Fitting a nanobody to a bacterial heavy metal transport protein

A protein surface that mixes greasy and charged side chains poses a chemical problem. Covering the greasy ones releases water and pays off, while covering a charge is costly unless something replaces the water it loses. Our site, on the helices and loops of a bacterial heavy metal transport/detoxification protein, is such a mixture. The structures and binding effects described here may be plausible, but all are computed and none is measured.

The target sequence is MIIAQNSNAKANFKVDGVCGMCKVRIENSTIKLKGVKSSKWNVNTGQISLIFNEKKIKLNDIHQFIADLGHDTDKIKAPDLAYNSLDACCKYRDPTVVMDHQ

The starting binder, a 116-residue nanobody, is QVQLVESGGGLVQPRGSLRLSCAASGFTGRILDMSWYRQAPGKEREMVSTIFFRLGYTNYSDSVKGRFTISRDNAKNTVYLHMNSLKPEDTAVYYCNALLPFGNPWGQGTQVTVSS

Computed backbone of the complex, before any changes:
């Protein structure tokens, strides 16, 4: 089966984070990836909305890149070293931090 | 404490070549990408090229495509910017930048001057 690759593919998925600092980190890092055309992470829902060229980058590679940055996705957990390096206000695995931002 | 040390800048004639180096040290964990940026007097800093360590691909600004090549030496955590067919408009301070989970450090910059 030959599957046509979409130069303007859309994806939405959960990325764990709690604050505007997380938004800046996630959006500014992912927009540099070759083929990523739009990256919007909503702090209130935790959803990232992407437009990207499937000929240049695969969705799973975007998930892995975000996880390596320290942010769990609904598919890939961040390594503990990356997560532990986040600023205290970005520690989304801590329920107290999440609660303080709601 | 992460350190990025650029080298290889200098004065070069038009259509000449230079190789810039950026060596990263003093870090734990994984570098996700390394980038070259440049800033000419009176202009905003702009991205020139990025190399993504896990993904293994490169990205270039339109102004340098076909003339510049970014590469890395995995053994040394060093990236290079091979600059060919240099033009006076390539004159700028070139900065190295690394993306790590804990930060996004910058180097001190190296001056590249292409004589007119």
């Amino acid at each position: 089966m030959i599957i046509a690759q979409n130069s303007n593919a859309k994806a939405n998925f959960k990325v764990d984070g709690v604050c505007g600092m997380c938004k800046v980190r996630i959006e500014n890092s992912t927009i540099k990836l070759k083929g990523v055309k739009s990256s919007k992470w909503n702090v209130n829902t935790g959803q990232i909305s992407l437009i990207f060229n499937e000929k240049k980058i695969k969705l799973n590679d975007i998930h892995q890149f975000i996880a390596d940055l320290g942010h769990d996705t609904d598919k890939i957990k961040a390594p503990d070293l990356a997560y532990n390096s986040l600023d205290a206000c970005c520690k989304y695995r801590d329920p107290t931090v999440v609660m303080d931002h709601q | 404490q992460v350190q990025l040390v650029e080298s290889g800048g200098g004065l070069v004639q038009p259509r000449g070549s230079l190789r810039l180096s950026c060596a990263a040290s003093g870090f734990t964990g994984r570098i996700l990408d390394m980038s070259w940026y440049r800033q000419a007097p009176g202009k905003e800093r702009e991205m020139v090229s990025t190399i993504f360590f896990r993904l293994g691909y490169t990205n270039y600004s339109d102004s340098v495509k076909g003339r510049f090549t970014i590469s890395r030496d995995n053994a040394k955590n060093t990236v290079y910017l091979h600059m060919n067919s240099l033009k006076p408009e390539d004159t700028a301070v070139y900065y190295c930048n690394a993306l790590l989970p804990f930060g996004n450090p910058w180097g001190q910059g190296t001056q590249v001057t292409v004589s007119s």

Numbering runs sequentially along each chain, without an antibody scheme. Each variant is built on the best design so far, called the reference, and compared with it. The starting nanobody has no reliably modelled position on the target, so its residues have no contacts we can trust.

We begin with F52L and R54P, both in the binder's CDR2 loop. Relative to the reference, the pair seems to disfavor complex formation in the model. The placement stays uncertain, so contacts offer no explanation.

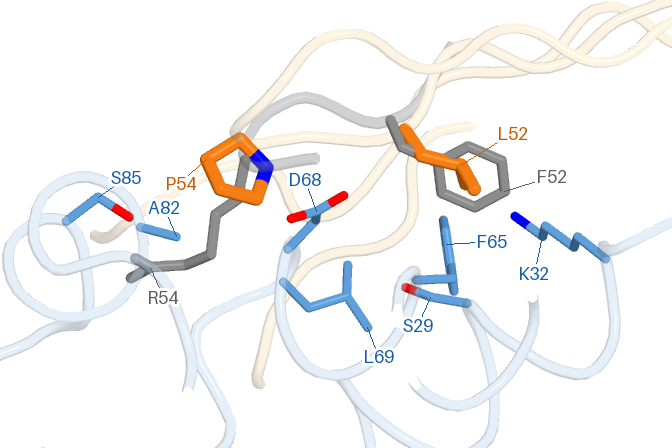
F52L and R54P near target F65, D68 and L69, with the old binder overlaid on the new pose, old side chains gray, new ones orange and target residues blue. In every panel, a dashed line is a polar contact in that particular model; only those that persist from model to model count as bonds in the text.

The next variant combines D33G in CDR1 with R54K. It is predicted to bind more weakly than the reference. Lysine keeps the positive charge and glycine removes a side chain, but their effects cannot be separated.

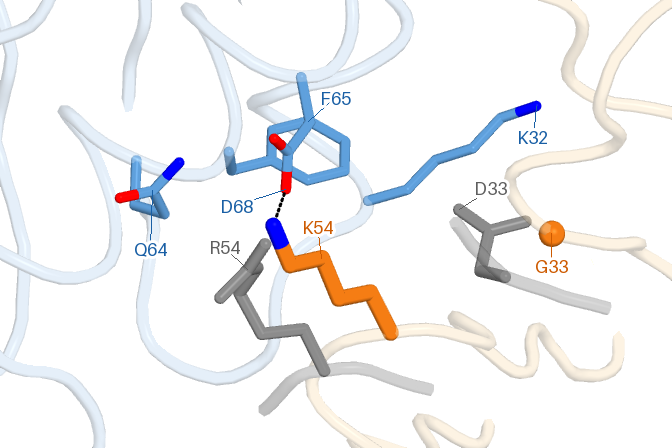
D33G and R54K with target K32, Q64, F65 and D68.

D33I swaps the same aspartate for a branched hydrocarbon, alongside T58S in CDR2. As a result, predicted affinity is lost. Again, no dependable complex emerges.

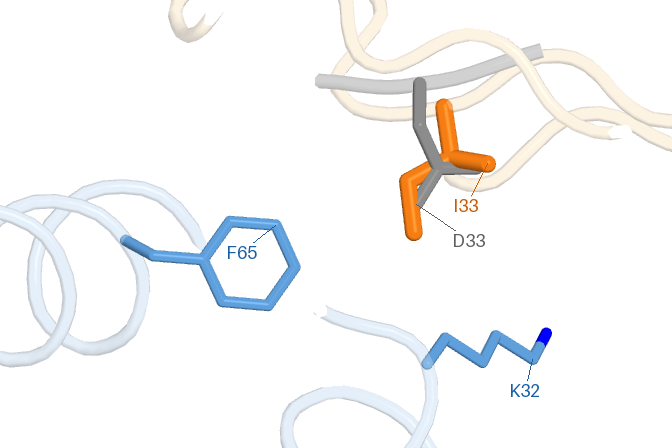
D33I with target K32 and F65.

D33L changes that aspartate alone. With it in place, the target is engaged worse in the model. The pose remains unresolved, though the result suggests that leucine suits this position less than aspartate does.

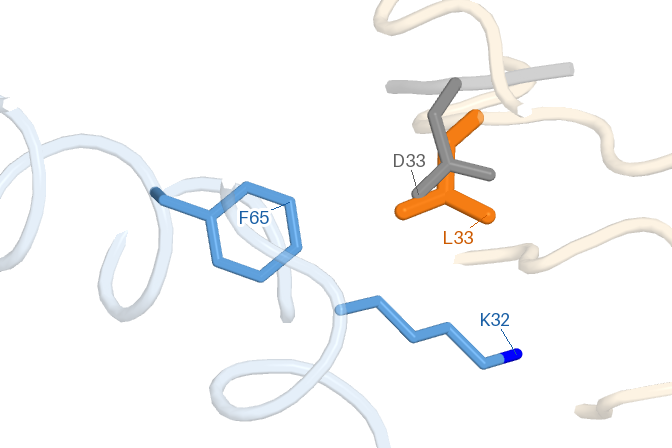
D33L with target K32 and F65.

S35I replaces a small polar residue at the end of CDR1. It seems to disfavor the predicted complex, with no credible contacts to say why. The starting design remains the reference.

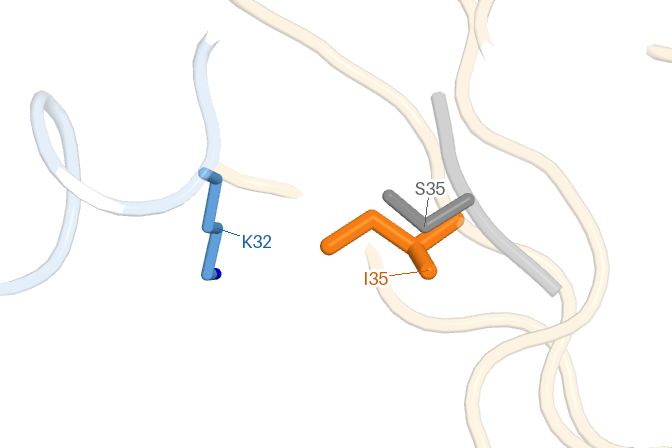
S35I with target K32.

R30I and L32V change an arginine and a leucine in CDR1, neither with known contacts. This binder is predicted to bind far more strongly and becomes the reference. A confident pose appears, with binder I30 against target D68 and A82, and binder V32 against target F65, D68 and L69. Compact hydrophobic side chains probably fit this helical surface well, although neither mutation can take the credit alone.

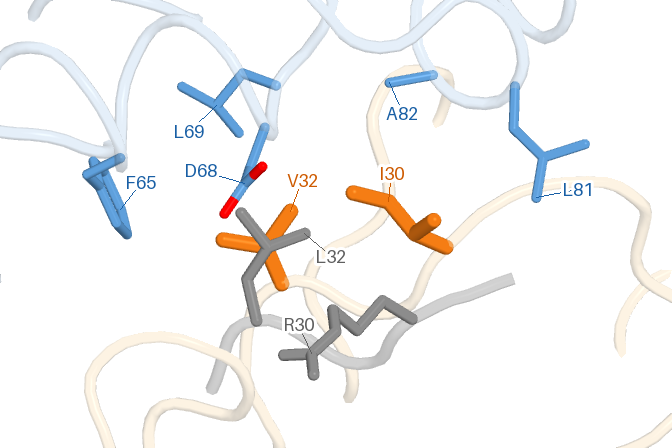
R30I and L32V with target F65, D68, L69, L81 and A82.

D33W replaces an aspartate that now forms a salt bridge with target K32. Predicted affinity drops sharply, and the model can no longer place the binder reliably. Tryptophan removes the charge and adds much bulk, and either could contribute. Every replacement tried for this aspartate has been part of a weaker variant.

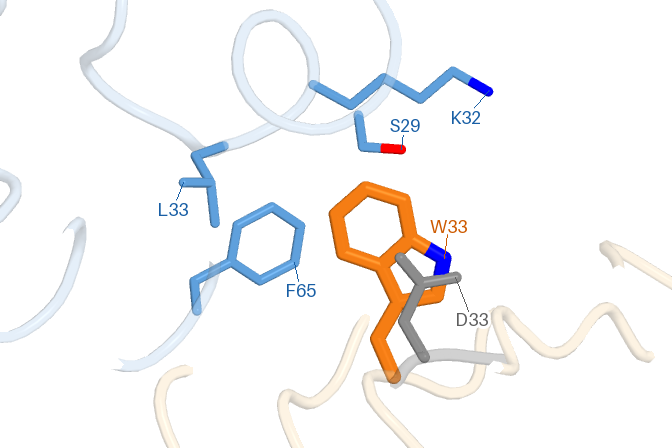
D33W with target S29, K32, L33 and F65.

R54Y changes an arginine that lies against target Q64 and D68 and pairs its charge with D68. With tyrosine in place, the modelled engagement is worse. The pose becomes doubtful, perhaps because a large, stiff, neutral ring is a poor partner for that aspartate.

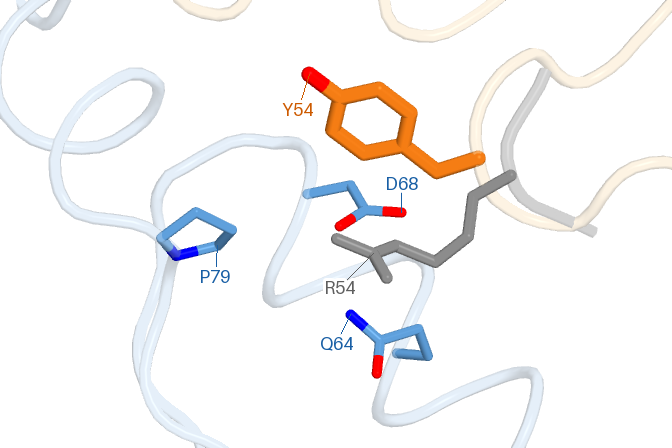
R54Y with target Q64, D68 and P79.

F102N, in CDR3, replaces a phenylalanine resting on target S85. It seems to strongly favor complex formation in the model and is carried forward. Asparagine still touches S85 and adds a hydrogen bond to its backbone. A smaller polar side chain likely suits this spot better than an aromatic ring.

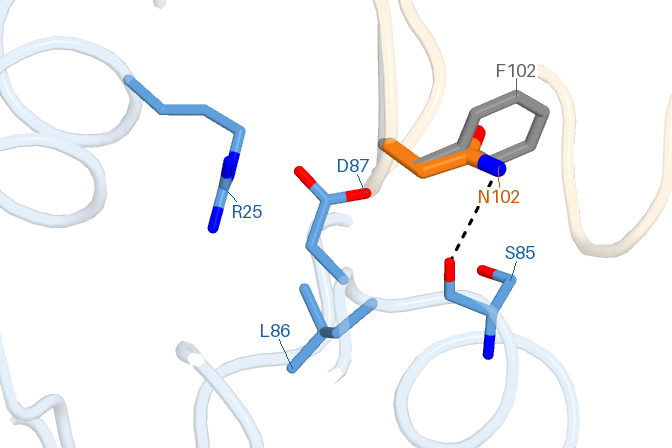
F102N with target R25, S85, L86 and D87.

N59Y and P101F come together. Binder N59 touches target K34, while P101 in CDR3 sits against target L69 and A82 and makes a backbone hydrogen bond to R25. This variant is expected to bind far more weakly, and it has no trustworthy pose. Either new ring could crowd the interface, and losing proline could loosen the loop.

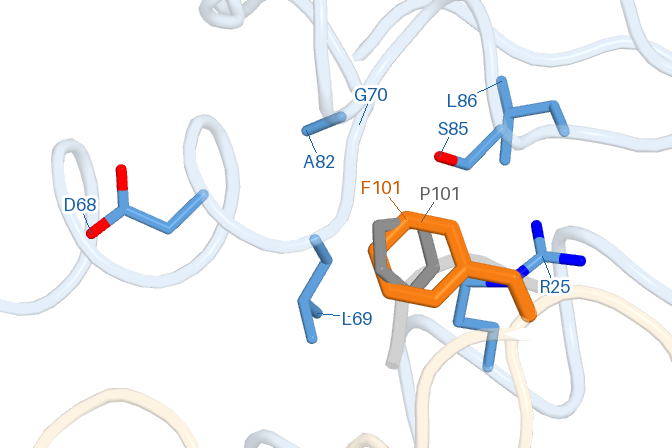
P101F with target R25, L69, A82 and neighboring residues.

F52L now returns alone, replacing a phenylalanine that contacts target K32, L33 and F65. Predicted affinity is gained, and this becomes the reference. Leucine keeps target L33 and F65 but leaves K32. Binder L55 shifts from target F65 to Q64, and binder D33 loses its salt bridge with K32, so that bridge appears dispensable. The smaller side chain may let CDR2 settle more comfortably. Its earlier failure came with R54P and without a settled pose, either of which could have hidden a benefit.

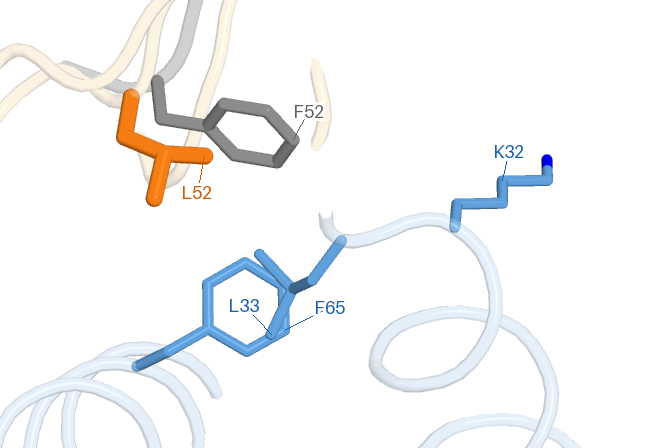
F52L with target K32, L33 and F65.

R54H revisits the arginine that touches target Q64 and forms a salt bridge with D68. With histidine in place, the target is engaged about as well in the model, and the reference keeps arginine. Histidine touches both residues and hydrogen bonds to D68. A full salt bridge thus seems optional, though the tyrosine result suggests that the donor's size and geometry matter.

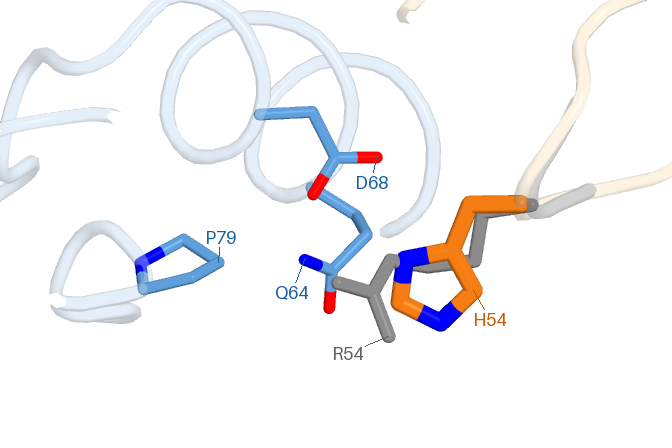
R54H with target Q64, D68 and P79.

L99K changes a CDR3 leucine nestled against target F65 and L69. It seems to disfavor the predicted complex. Lysine gives up both contacts, touches target S29 instead, and brings its positive charge near target K32. Lost hydrophobic packing and repulsion between like charges probably both count against it.

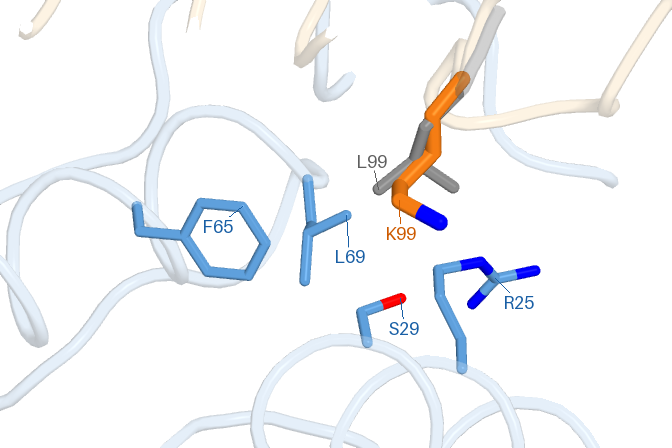
L99K with target R25, S29, F65 and L69.

V32P replaces the CDR1 valine on target F65, D68 and L69. This binder is predicted to bind far more weakly. Proline touches the same residues, and binder P101 even picks up target S85, but binder I30 loses its hold on target D68, L81 and A82. Proline's constrained backbone probably reshapes the loop, so the damage shows up at a neighbor.

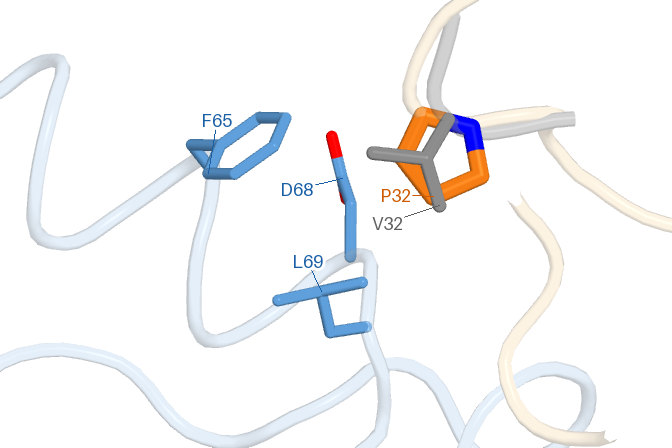
V32P with target F65, D68 and L69.

N102T replaces the asparagine that touches target S85 and hydrogen bonds to its backbone. Predicted affinity is neither clearly gained nor lost, so asparagine stays. Threonine touches S85 without the hydrogen bond, and binder L55 slips off target Q64. The earlier gain at position 102 may therefore owe more to removing phenylalanine than to that bond.

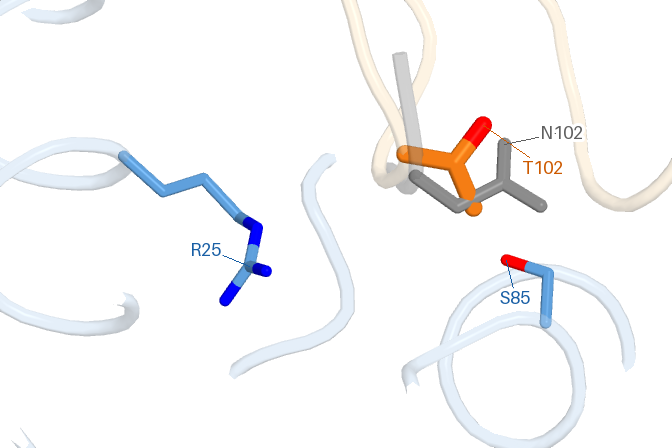
N102T with target R25 and S85.

L55I alters a CDR2 leucine lying against target D61 and Q64. With isoleucine in place, the modelled engagement is about as good, and the reference is unchanged. Only the D61 contact remains, which again suggests that touching Q64 from here adds little.

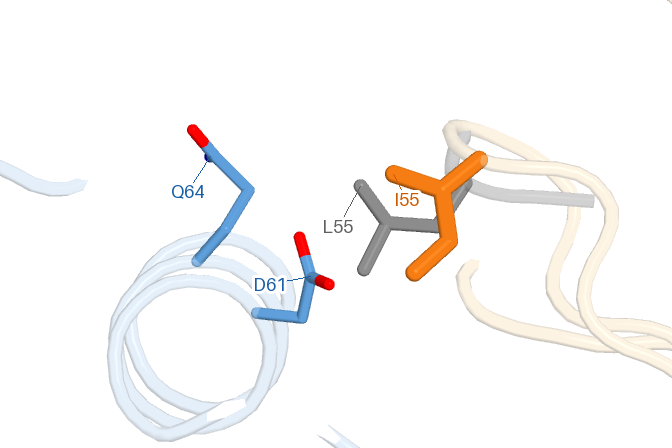
L55I with target D61 and Q64.

T28H and L99W change a CDR1 threonine that just grazes target S85 and the leucine on target F65 and L69. The pair seems to strongly disfavor complex formation in the model, and no reliable pose survives. Tryptophan may be too large for the leucine's space, but the histidine could share the blame.

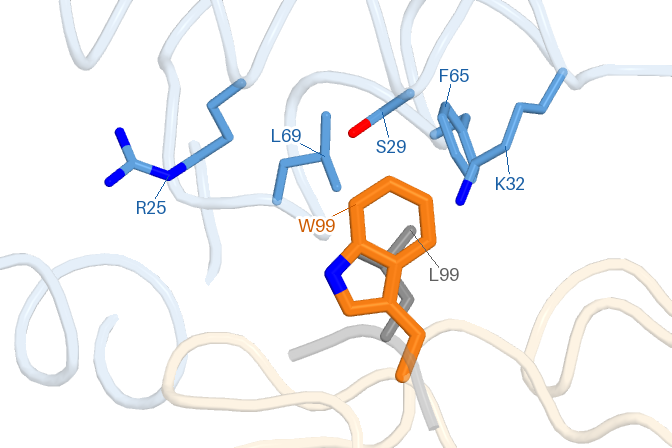
L99W with target R25, S29, K32, F65 and L69.

The best design overall carries R30I, L32V, F52L and F102N. It has a confidently modelled interface and is predicted to bind far better than the starting nanobody.

Its sequence is QVQLVESGGGLVQPRGSLRLSCAASGFTGIIVDMSWYRQAPGKEREMVSTILFRLGYTNYSDSVKGRFTISRDNAKNTVYLHMNSLKPEDTAVYYCNALLPNGNPWGQGTQVTVSS

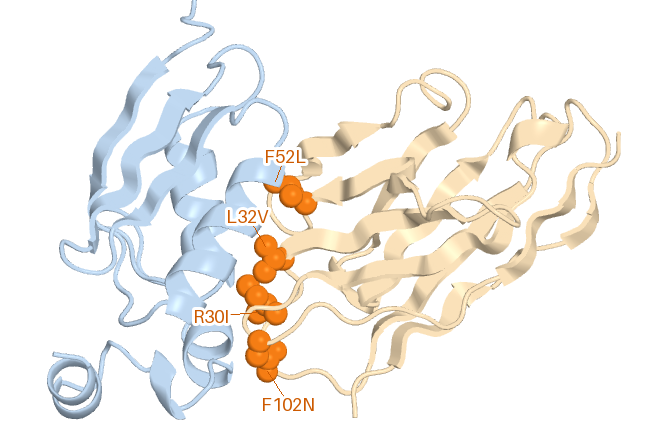
The final complex, with the target pale blue, the binder pale orange and side chains that differ from the start as orange spheres.

What the predictions favor on this target is a hydrophobic core of modest-sized side chains. Binder V32 and L99 cover target F65 and L69, L52 covers target L33 and F65, and I30 reaches target L81 and A82. Binder P101 adds packing on target L69 and A82 and a backbone hydrogen bond to R25.

Around that core, the predictions favor polar partners: arginine or histidine at binder position 54 for target D68, and a small polar residue such as asparagine or threonine at 102 for target S85. Leucine and isoleucine serve about equally at binder position 55, and aspartate is best kept at 33. Binder Y57 hydrogen bonds to target D61 and N59 touches target K34, though neither is tested alone.

The predictions argue against proline at binder position 32, a positive charge at 99 near target K32, and large aromatic rings at 33, 52, 54 and 102. Added bulk at 59, 99 and 101 is also suspect, but that evidence comes only from paired mutations.